Engineer: The site's most distinctive feature is a tryptophan on a helix, a broad aromatic surface that a binder could cover. The target is the DUF4298 domain-containing protein from Moraxella, and the binder is a minibinder of 76 residues. Everything said here about structure or binding comes from computation; nothing has been measured at the bench.

Target: MDQIKQLQAKLDETQALYREWLSAKQKADEAYAAIVHAMAVMAKLEAAYFDDAFMQLHDADAKGLLDTRTPGEHSVLSEDAVYNALIDKEQLLWAHLKLCIEHLQR

Starting binder: QSFTSAVIQALRAYLQRMNEKFRSAAARAAASAGPKSASAQYWRRKAKRYQKYSEEKEEEIKDLKRELEDLERQLQ

Predicted starting complex, target first:
Amino acid sequence: MDQIKQLQAKLDETQALYREWLSAKQKADEAYAAIVHAMAVMAKLEAAYFDDAFMQLHDADAKGLLDTRTPGEHSVLSEDAVYNALIDKEQLLWAHLKLCIEHLQR
Amino acid sequence: QSFTSAVIQALRAYLQRMNEKFRSAAARAAASAGPKSASAQYWRRKAKRYQKYSEEKEEEIKDLKRELEDLERQLQ
């Protein structure tokens, strides 16, 4: 009787852990899709940032020729906005690489 | 080529490509708009900043390499 109650408790605990894993895995899959999308957007932003046209934007802005107002966010022509976004992308990827290495090397 | 070697090489290649992009942007801005233009000065600052960042990241890569080599030995 007591052994059966202990076995039932172990089963219930294991079942709850499995359920929690399934829920966490679903959220992880959604996050992965969001990261894939973010990388695609960042690739386009990087291409624009390093393009010769971006240099022309900077010089035109220095001459007062552009309307750079963008309420609630930093201008892409500000000192650090796009640069910091590139660093943030690298840090995100680095963190995920280390996570994968930690768990896939056994 | 080991997994560790491949990962480390890819990380270093990425840093090299990014440094090349920043240096190229600085050179092109200086050639196009002149070395004292706003764009030339901006890209010169970013190229210097990324170079320093990449040097700091190289030290992290060396630490990662040691960690990966140790783990590979444990698996043998």

That tryptophan is W94. What surrounds it, and what does the starting binder do there?

Analyst: In the model, two binder helices lie on the target's helices. Binder L11, I61 and L64 rest against the target's W94. Further along is a greasy, aromatic patch of target residues F50, M55, Y49 and Y83, met by binder F22, W43 and Y50. Around these sit target acids: E46, D52, E79, D80 and E90. Binder K21, R28, R45, K46 and R49 form salt bridges with four of them, while Y14, Y50 and Y53 hydrogen-bond to E90.

Engineer: The first step is F3S/A25V, both in the binder's helix 1. F3 has no lasting contact with the target, and A25 only grazes the target's F50 and M55. What does the pair do to the interaction?

Analyst: It is predicted to loosen it severely, so the incumbent remains the starting design. The contacts don't explain so large a fall. S3 still touches nothing steadily, V25 grazes the same two residues, and the only listed loss is R28's packing against the target's M55. Nor can the two replacements be told apart here.

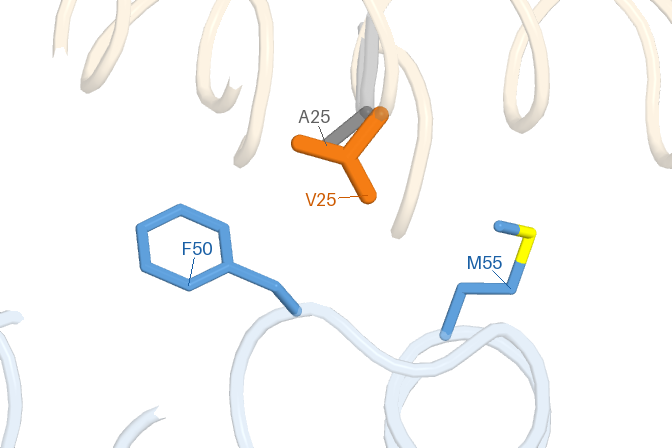
Close-up of A25V, old side chain gray and new one orange, beside the target's F50 and M55 in blue. Each close-up shows one of several predicted models, with close polar atoms joined by dashes; a bond that most other predictions lack is treated as absent in the text.

Engineer: Next is E67S, near the far end of helix 2, where E67 makes no lasting contact. Is the variant a poorer binder than the incumbent?

Analyst: No, it is predicted to be an equivalent one, and the incumbent stays. S67 gains a hydrogen bond from its backbone to the target's Q105. Since that bond doesn't involve the serine side chain, it says little in favor of serine itself.

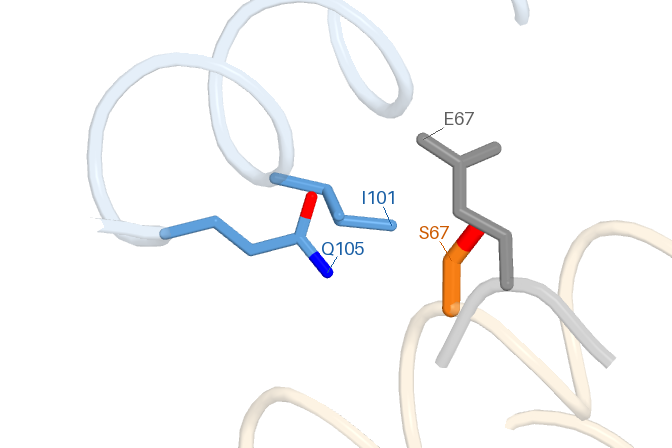
Close-up of E67S with the target's I101 and Q105.

Engineer: Now Y50L/E72M, both in helix 2. Y50 lies against the target's Y83, I87 and E90 and hydrogen-bonds to E90; E72 touches nothing steadily. Does the pair cost us anything?

Analyst: Yes, some binding is predicted to be lost, and the incumbent stays. L50 keeps none of those side-chain contacts, only a backbone hydrogen bond to the target's Y83. Y14 also loses its hydrogen bonds to the target's K89 and E90. Two new contacts, F22 against the target's L86 and a K57 salt bridge with E90, don't make up for this. A likely reason is that leucine has neither the aromatic ring nor the hydroxyl of tyrosine. M72 makes no steady contact, but its share was not tested separately.

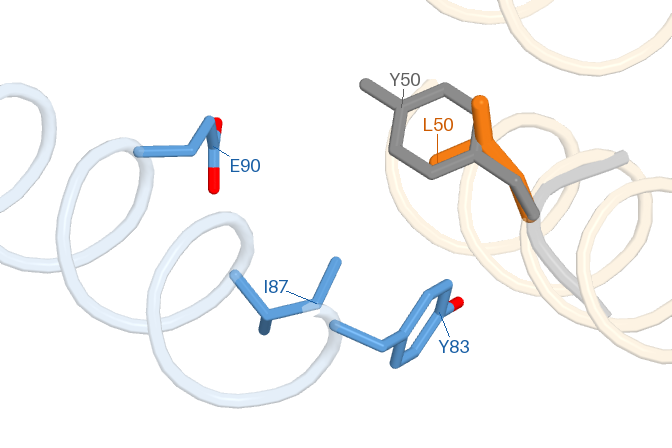
Close-up of Y50L with the target's Y83, I87 and E90.

Engineer: W43F is a single replacement in helix 2, where W43 rests on the target's Y49, F50 and M55. Would the variant bind less well than the incumbent?

Analyst: No, it is predicted to bind better, and it becomes the new incumbent. F43 keeps all three neighbors and adds the target's F54. Phenylalanine is smaller but still aromatic and greasy, so it may simply fit this patch more closely. As the only replacement in the step, it can be given the gain.

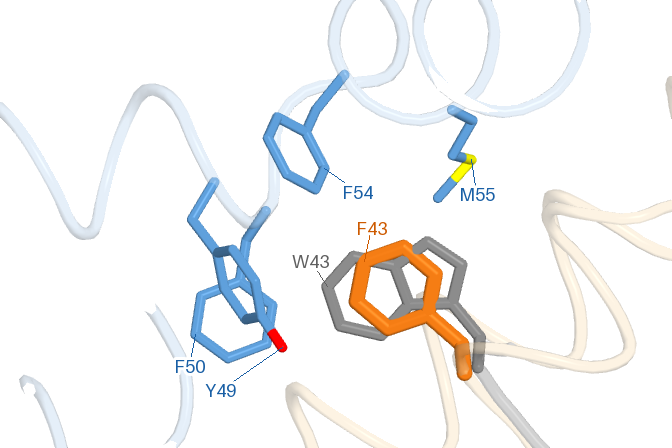
Close-up of W43F with the target's Y49, F50, F54 and M55.

Engineer: With F43 carried forward, the next step is D70K, late in helix 2, at a position without a steady target contact. Hypothetically, would it make the binder worse or better?

Analyst: Neither, according to the prediction, so the incumbent stays. K70 finds no lasting partner either. Reversing a charge probably matters little where the side chain meets nothing on the target.

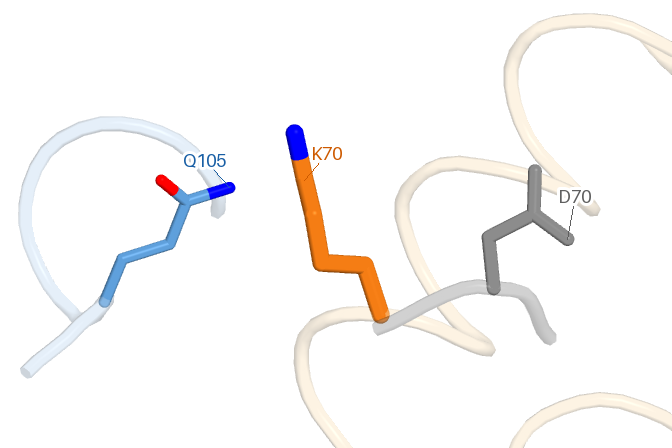
Close-up of D70K, with the old binder laid onto the new pose, near the target's Q105.

Engineer: Consider K46E/L68F, both in helix 2. K46 forms salt bridges with the target's E79 and D80, hydrogen-bonds to E79's backbone, and lies against E79 and Y83. L68 rests on the target's I101. Does the pair raise, lower or preserve binding?

Analyst: It is predicted to lower it, and the incumbent stays. E46 keeps only the contact with the target's Y83. The probable reason is charge: a glutamate now faces two target acids that the lysine had paired with. R45 gains packing against E79, which isn't enough to offset the loss. F68 still covers I101, so its contacts show no harm, though the step doesn't isolate it.

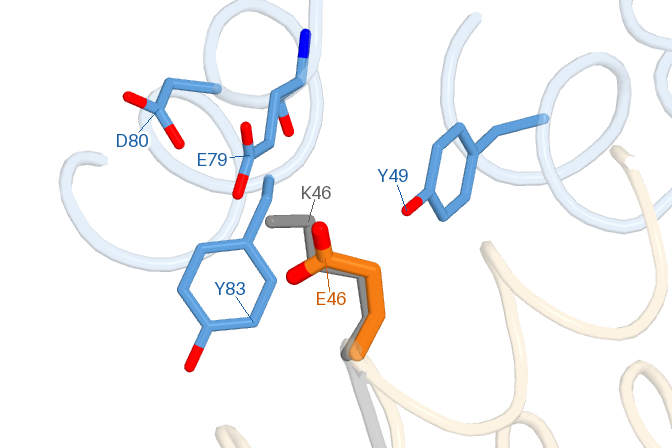
Close-up of K46E with the target's Y49, E79, D80 and Y83.

Engineer: Then R45H/Y53I, again in helix 2. R45 has a salt bridge with the target's E79, while Y53 packs against the target's I87 and hydrogen-bonds to E90. What does this do to the interaction?

Analyst: The prediction is that it loosens, so the incumbent stays. H45 only brushes E79. I53 still covers I87 but no longer reaches E90, as expected of a side chain with no polar group. Y50 also loses its packing and its backbone hydrogen bond to the target's Y83, while Q74 gains a contact with the target's R106. The two replacements share the blame, and nothing here divides it.

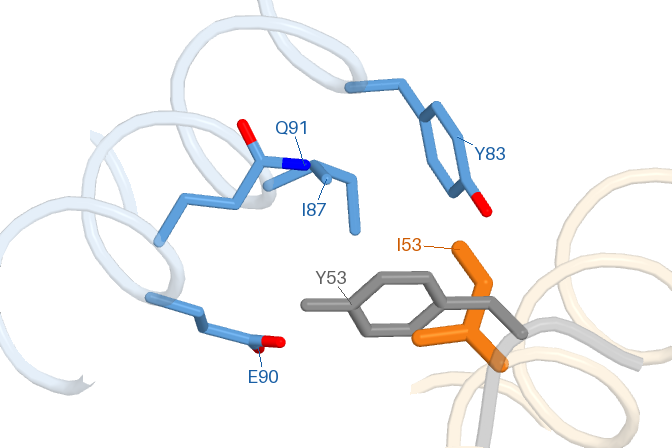
Close-up of Y53I with the target's Y83, I87, E90 and Q91.

Engineer: A33S is a small change in helix 1, where A33 sits at the edge of the target's D59. Is the variant a poorer binder than the incumbent?

Analyst: No, an equivalent one by prediction, and the incumbent stays. S33 does gain a hydrogen bond to D59. But A38 and S39 already hydrogen-bond to that same target residue, so one more polar contact may add little.

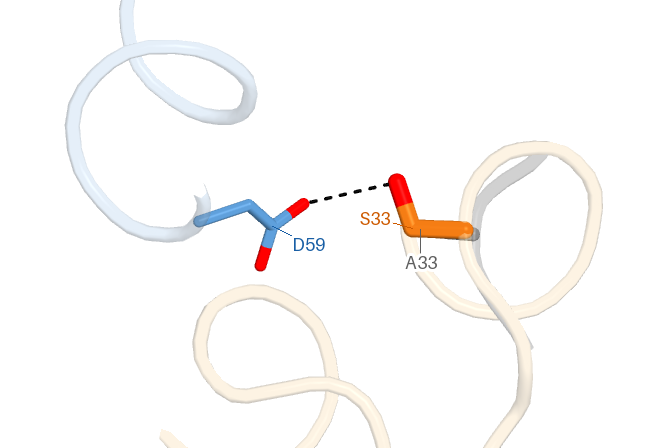
Close-up of A33S with the target's D59.

Engineer: Back to the tryptophan with K57R/I61M in helix 2. K57 grazes the target's W94, and I61 packs against it. Does the pair cost us anything?

Analyst: No cost is predicted; binding holds, and the incumbent stays. R57 now lies properly against W94, and M61 keeps its place there. Meanwhile L11 loses its contact with the target's L97. The extra coverage and that loss may roughly cancel.

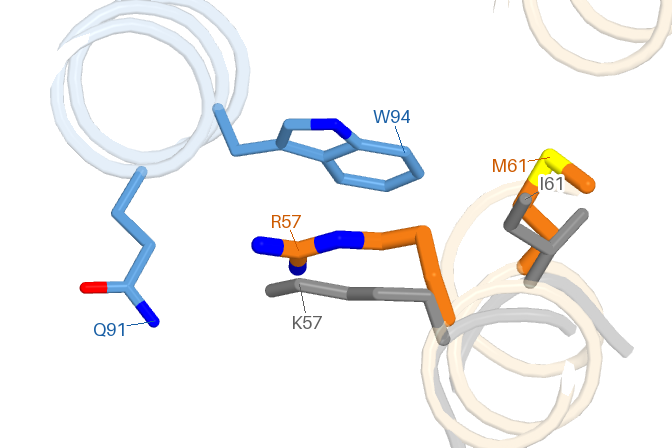
Close-up of K57R and I61M with the target's Q91 and W94.

Engineer: Position 53 returns in Y53R/D70K. The incumbent's Y53 packs against the target's I87 and hydrogen-bonds to E90, and D70 has no steady contact. Would this variant bind less well?

Analyst: No, it is predicted to bind better, and both replacements are carried forward. R53 still covers I87 and now forms a salt bridge with E90, a natural pairing of opposite charges. That outweighs the loss of L11's contact with L97 and of Y50's backbone hydrogen bond to Y83. D70K was neutral alone on this same incumbent, and K70 again touches nothing steadily, so the gain most likely comes from Y53R.

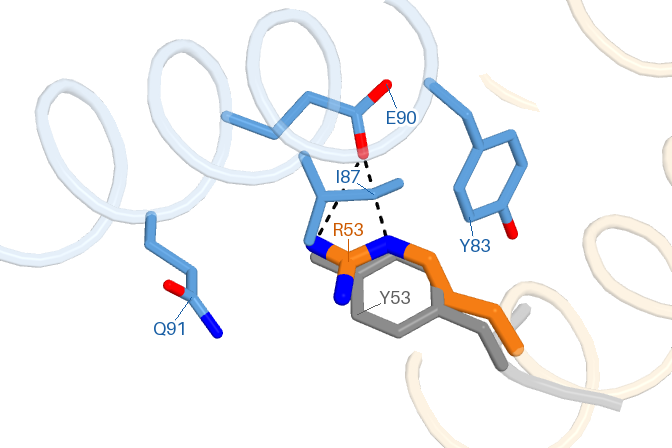
Close-up of Y53R with the target's Y83, I87, E90 and Q91.

Engineer: The incumbent now carries F43, R53 and K70. In it, E67 forms a salt bridge with the target's K98 and a backbone hydrogen bond to Q105, while E69 has no steady contact. Hypothetically, would E67S/E69Q make the binder worse or better?

Analyst: Neither worse nor better, as predicted, and the incumbent stays. S67 loses both bonds and only skims the target's I101 and Q105; Q69 still makes no steady contact. Q74 picks up packing against Q105 and a hydrogen bond to the backbone of R106, which may compensate.

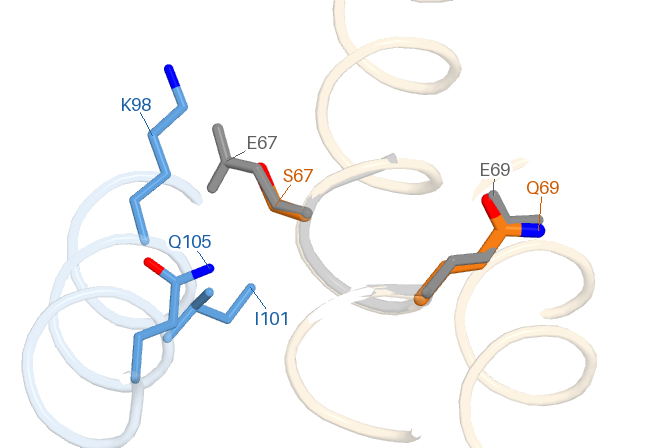
Close-up of E67S and E69Q with the target's K98, I101 and Q105.

Engineer: Consider Y14R/R28M, both in helix 1. Y14 hydrogen-bonds to the target's K89 and E90 and packs against E90. R28 has a salt bridge with the target's D52, a hydrogen bond to F50's backbone, and packing against M55. Does the pair raise, lower or preserve binding?

Analyst: It is predicted to lower it, so the incumbent stays. R14 gains a salt bridge with E90 but sits near the target's K89, another positive charge. M28 keeps M55 and loses both polar links, since methionine carries no charge to offer D52. Either replacement could be responsible, or both.

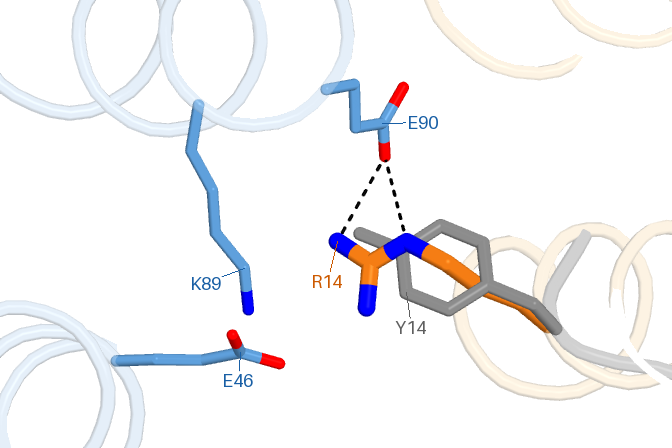
Close-up of Y14R with the target's E46, K89 and E90.

Engineer: A38E/E60Q changes two helix 2 positions. A38 offers a backbone hydrogen bond to the target's D59; E60 hydrogen-bonds to W94 and lies against it. What happens to the interaction?

Analyst: Nothing notable is predicted; the interaction holds, and so does the incumbent. E38 keeps the backbone bond and adds packing against the target's H58 and A62. Q60 stays against W94 but loses the hydrogen bond. A small gain and a small loss may balance, though the step can't confirm that.

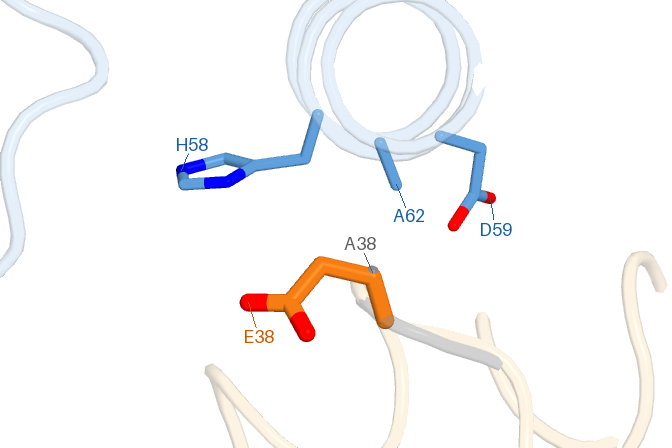
Close-up of A38E with the target's H58, D59 and A62.

Engineer: E67S comes back, this time alone on the current incumbent, where E67 has the K98 salt bridge and the backbone bond to Q105. Is it a poorer binder?

Analyst: No, the prediction again makes it equivalent, and the incumbent stays. S67 keeps the backbone bond and loses the salt bridge, while Q74 gains packing against Q105. The link to K98 therefore looks dispensable in this context.

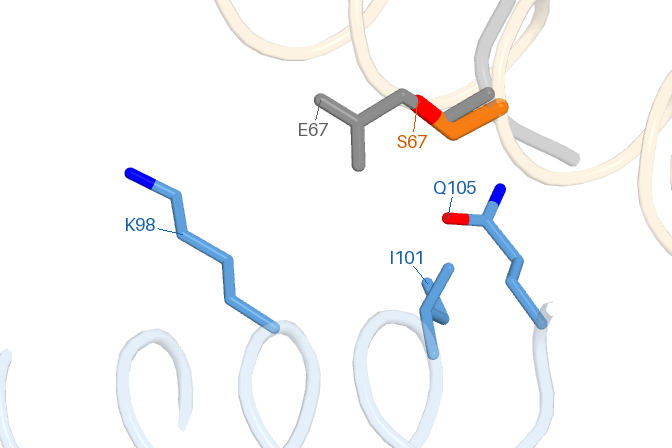
Close-up of E67S in the newer incumbent, with the target's K98, I101 and Q105.

Engineer: A33S also returns on the newer incumbent, with A33 still just grazing the target's D59. Does it cost us anything now?

Analyst: No cost is predicted; binding holds, and the incumbent stays. As before, S33 gains a hydrogen bond to D59 without a predicted benefit. The same inference applies: D59 already has polar partners in A38 and S39.

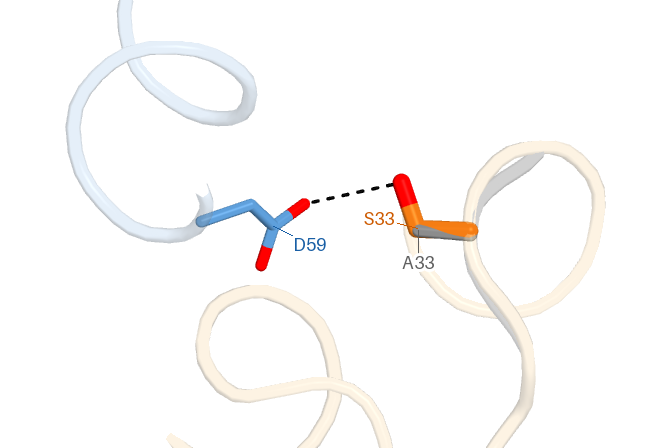
Close-up of A33S in the newer incumbent, with the target's D59.

Engineer: L11I/E60D touches both helices at the tryptophan. L11 rests on the target's W94, and E60 both packs against it and hydrogen-bonds to it. Would this variant bind less well than the incumbent?

Analyst: No, better, by prediction, and both replacements are carried forward. I11 and D60 each still lie against W94, although D60 loses the hydrogen bond and I61 loses its contact there. The gains appear elsewhere: M18 against the target's E46, L64 against L97, and Q74 against Q105. A slight resettling of the helices could explain this, but the contacts don't prove it, and the credit can't be split between the two.

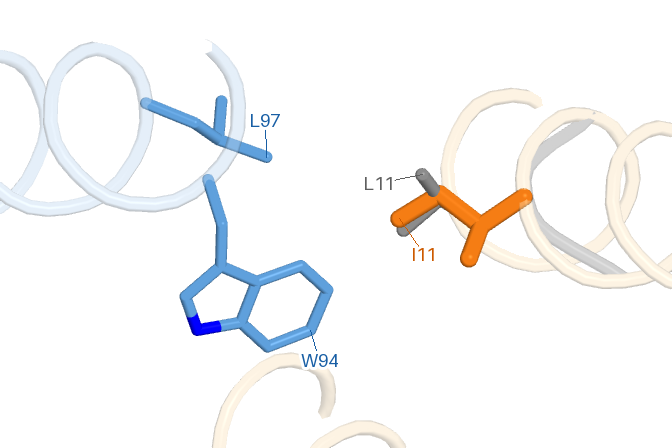
Close-up of L11I with the target's W94 and L97.

Engineer: So I11 and D60 join F43, R53 and K70. Next is R28K/K57Y. R28 holds the target's D52, F50 backbone and M55 as before, and K57 now packs against W94. Hypothetically, worse or better?

Analyst: Worse, by prediction, and the incumbent stays. K28 keeps only M55, losing the salt bridge and the hydrogen bond. Y57 trades W94 for a hydrogen bond to the target's E90, and E67 gains one to Q105. Lysine keeps the positive charge, but its different head group apparently doesn't reproduce arginine's contacts. K57Y may contribute as well.

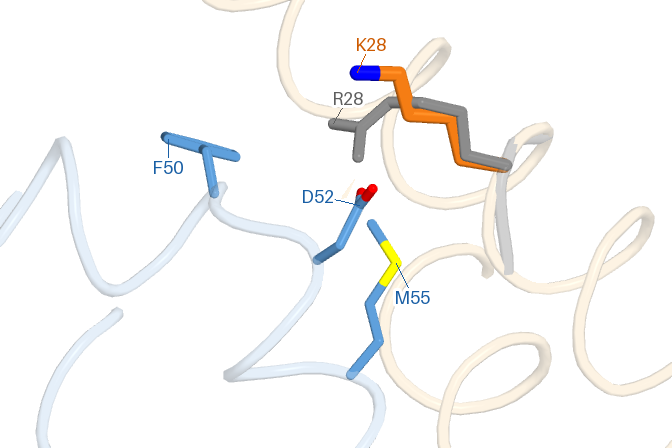
Close-up of R28K with the target's F50, D52 and M55.

Engineer: Consider R49M in helix 2. R49 forms a salt bridge with the target's D80 and lies against Y83. Does it raise, lower or preserve binding?

Analyst: It is predicted to preserve it, and the incumbent stays. M49 still covers Y83 but gives up the salt bridge. K46 also pairs with D80, which may be why the loss is tolerated.

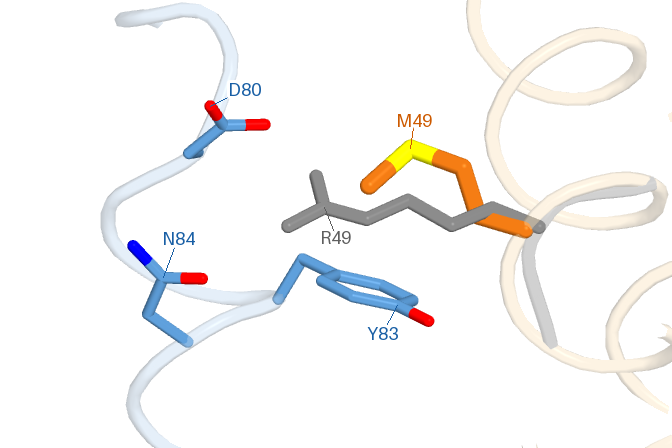
Close-up of R49M with the target's D80, Y83 and N84.

Engineer: And Y42H/R49K, also in helix 2? Y42 hydrogen-bonds to the target's Y49 and packs against Y49, H58 and E79. R49 is as just described.

Analyst: Nothing notable is predicted; the interaction holds, and the incumbent stays. H42 keeps the hydrogen bond and H58 but loses its packing against Y49 and E79. K49 preserves both of arginine's contacts, as a side chain of like charge can. F22 also loses Y49, and K46 its hydrogen bond to E79's backbone. Those losses seem tolerable together, for reasons the contacts don't show.

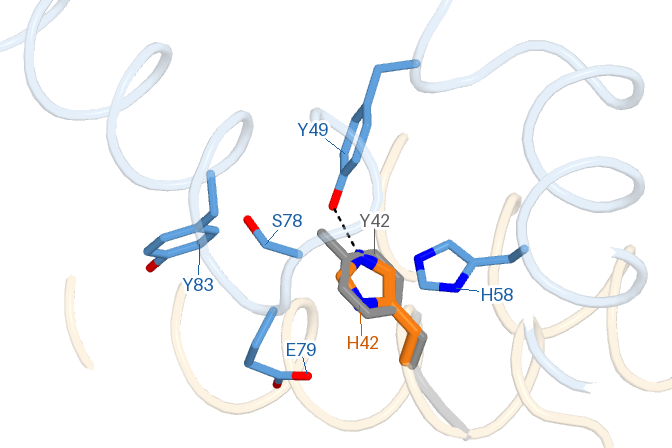
Close-up of Y42H with the target's Y49, H58, S78, E79 and Y83.

Engineer: Which design stands at the end?

Analyst: The incumbent from the L11I/E60D step, carrying L11I, W43F, Y53R, E60D and D70K. It is predicted to bind far better than the starting design, with a confident modelled interface.

Final binder: QSFTSAVIQAIRAYLQRMNEKFRSAAARAAASAGPKSASAQYFRRKAKRYQKRSEEKEEDIKDLKRELEKLERQLQ

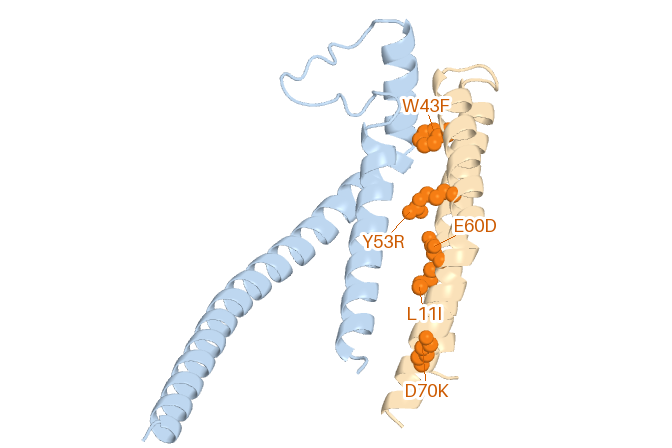
The whole final complex, target pale blue and binder pale orange, with the side chains that differ from the start as orange spheres.

Engineer: What does this target want from a binder, then?

Analyst: The predictions favor an aromatic, greasy center with positive charges around it. At position 43, facing the target's Y49, F50, F54 and M55, phenylalanine is preferred to tryptophan, the clearest single result. Position 50 seems to want tyrosine, which covers Y83 and I87 and reaches E90; leucine fared worse there, though it came with E72M.

Position 53 favors a side chain that covers I87 and also satisfies E90. Arginine does both and ranks above tyrosine, while isoleucine, tested alongside R45H, lost E90 and fared worse.

Engineer: And the charges?

Analyst: Position 46 appears to need a positive side chain for E79 and D80, so an acid there is best avoided. Position 28 seems to want arginine specifically, for D52 and the backbone of F50: methionine and lysine both fared worse, each with a partner replacement. At position 14, arginine near K89 is a doubtful choice for the same reason.

Not every polar contact is worth chasing. The salt bridges from positions 67 and 49 could go without predicted loss, and an added hydrogen bond to D59 from position 33 brought no gain.

Engineer: And W94, where we began?

Analyst: The predictions favor keeping it covered from both helices, by greasy side chains at 11 and 64 and the longer ones at 57 and 60. Isoleucine at 11 and aspartate at 60 did well together, but which matters more is open. Position 70, which meets nothing on the target, is free to vary on this evidence, though the F3S/A25V step warns that few contacts don't guarantee a harmless change.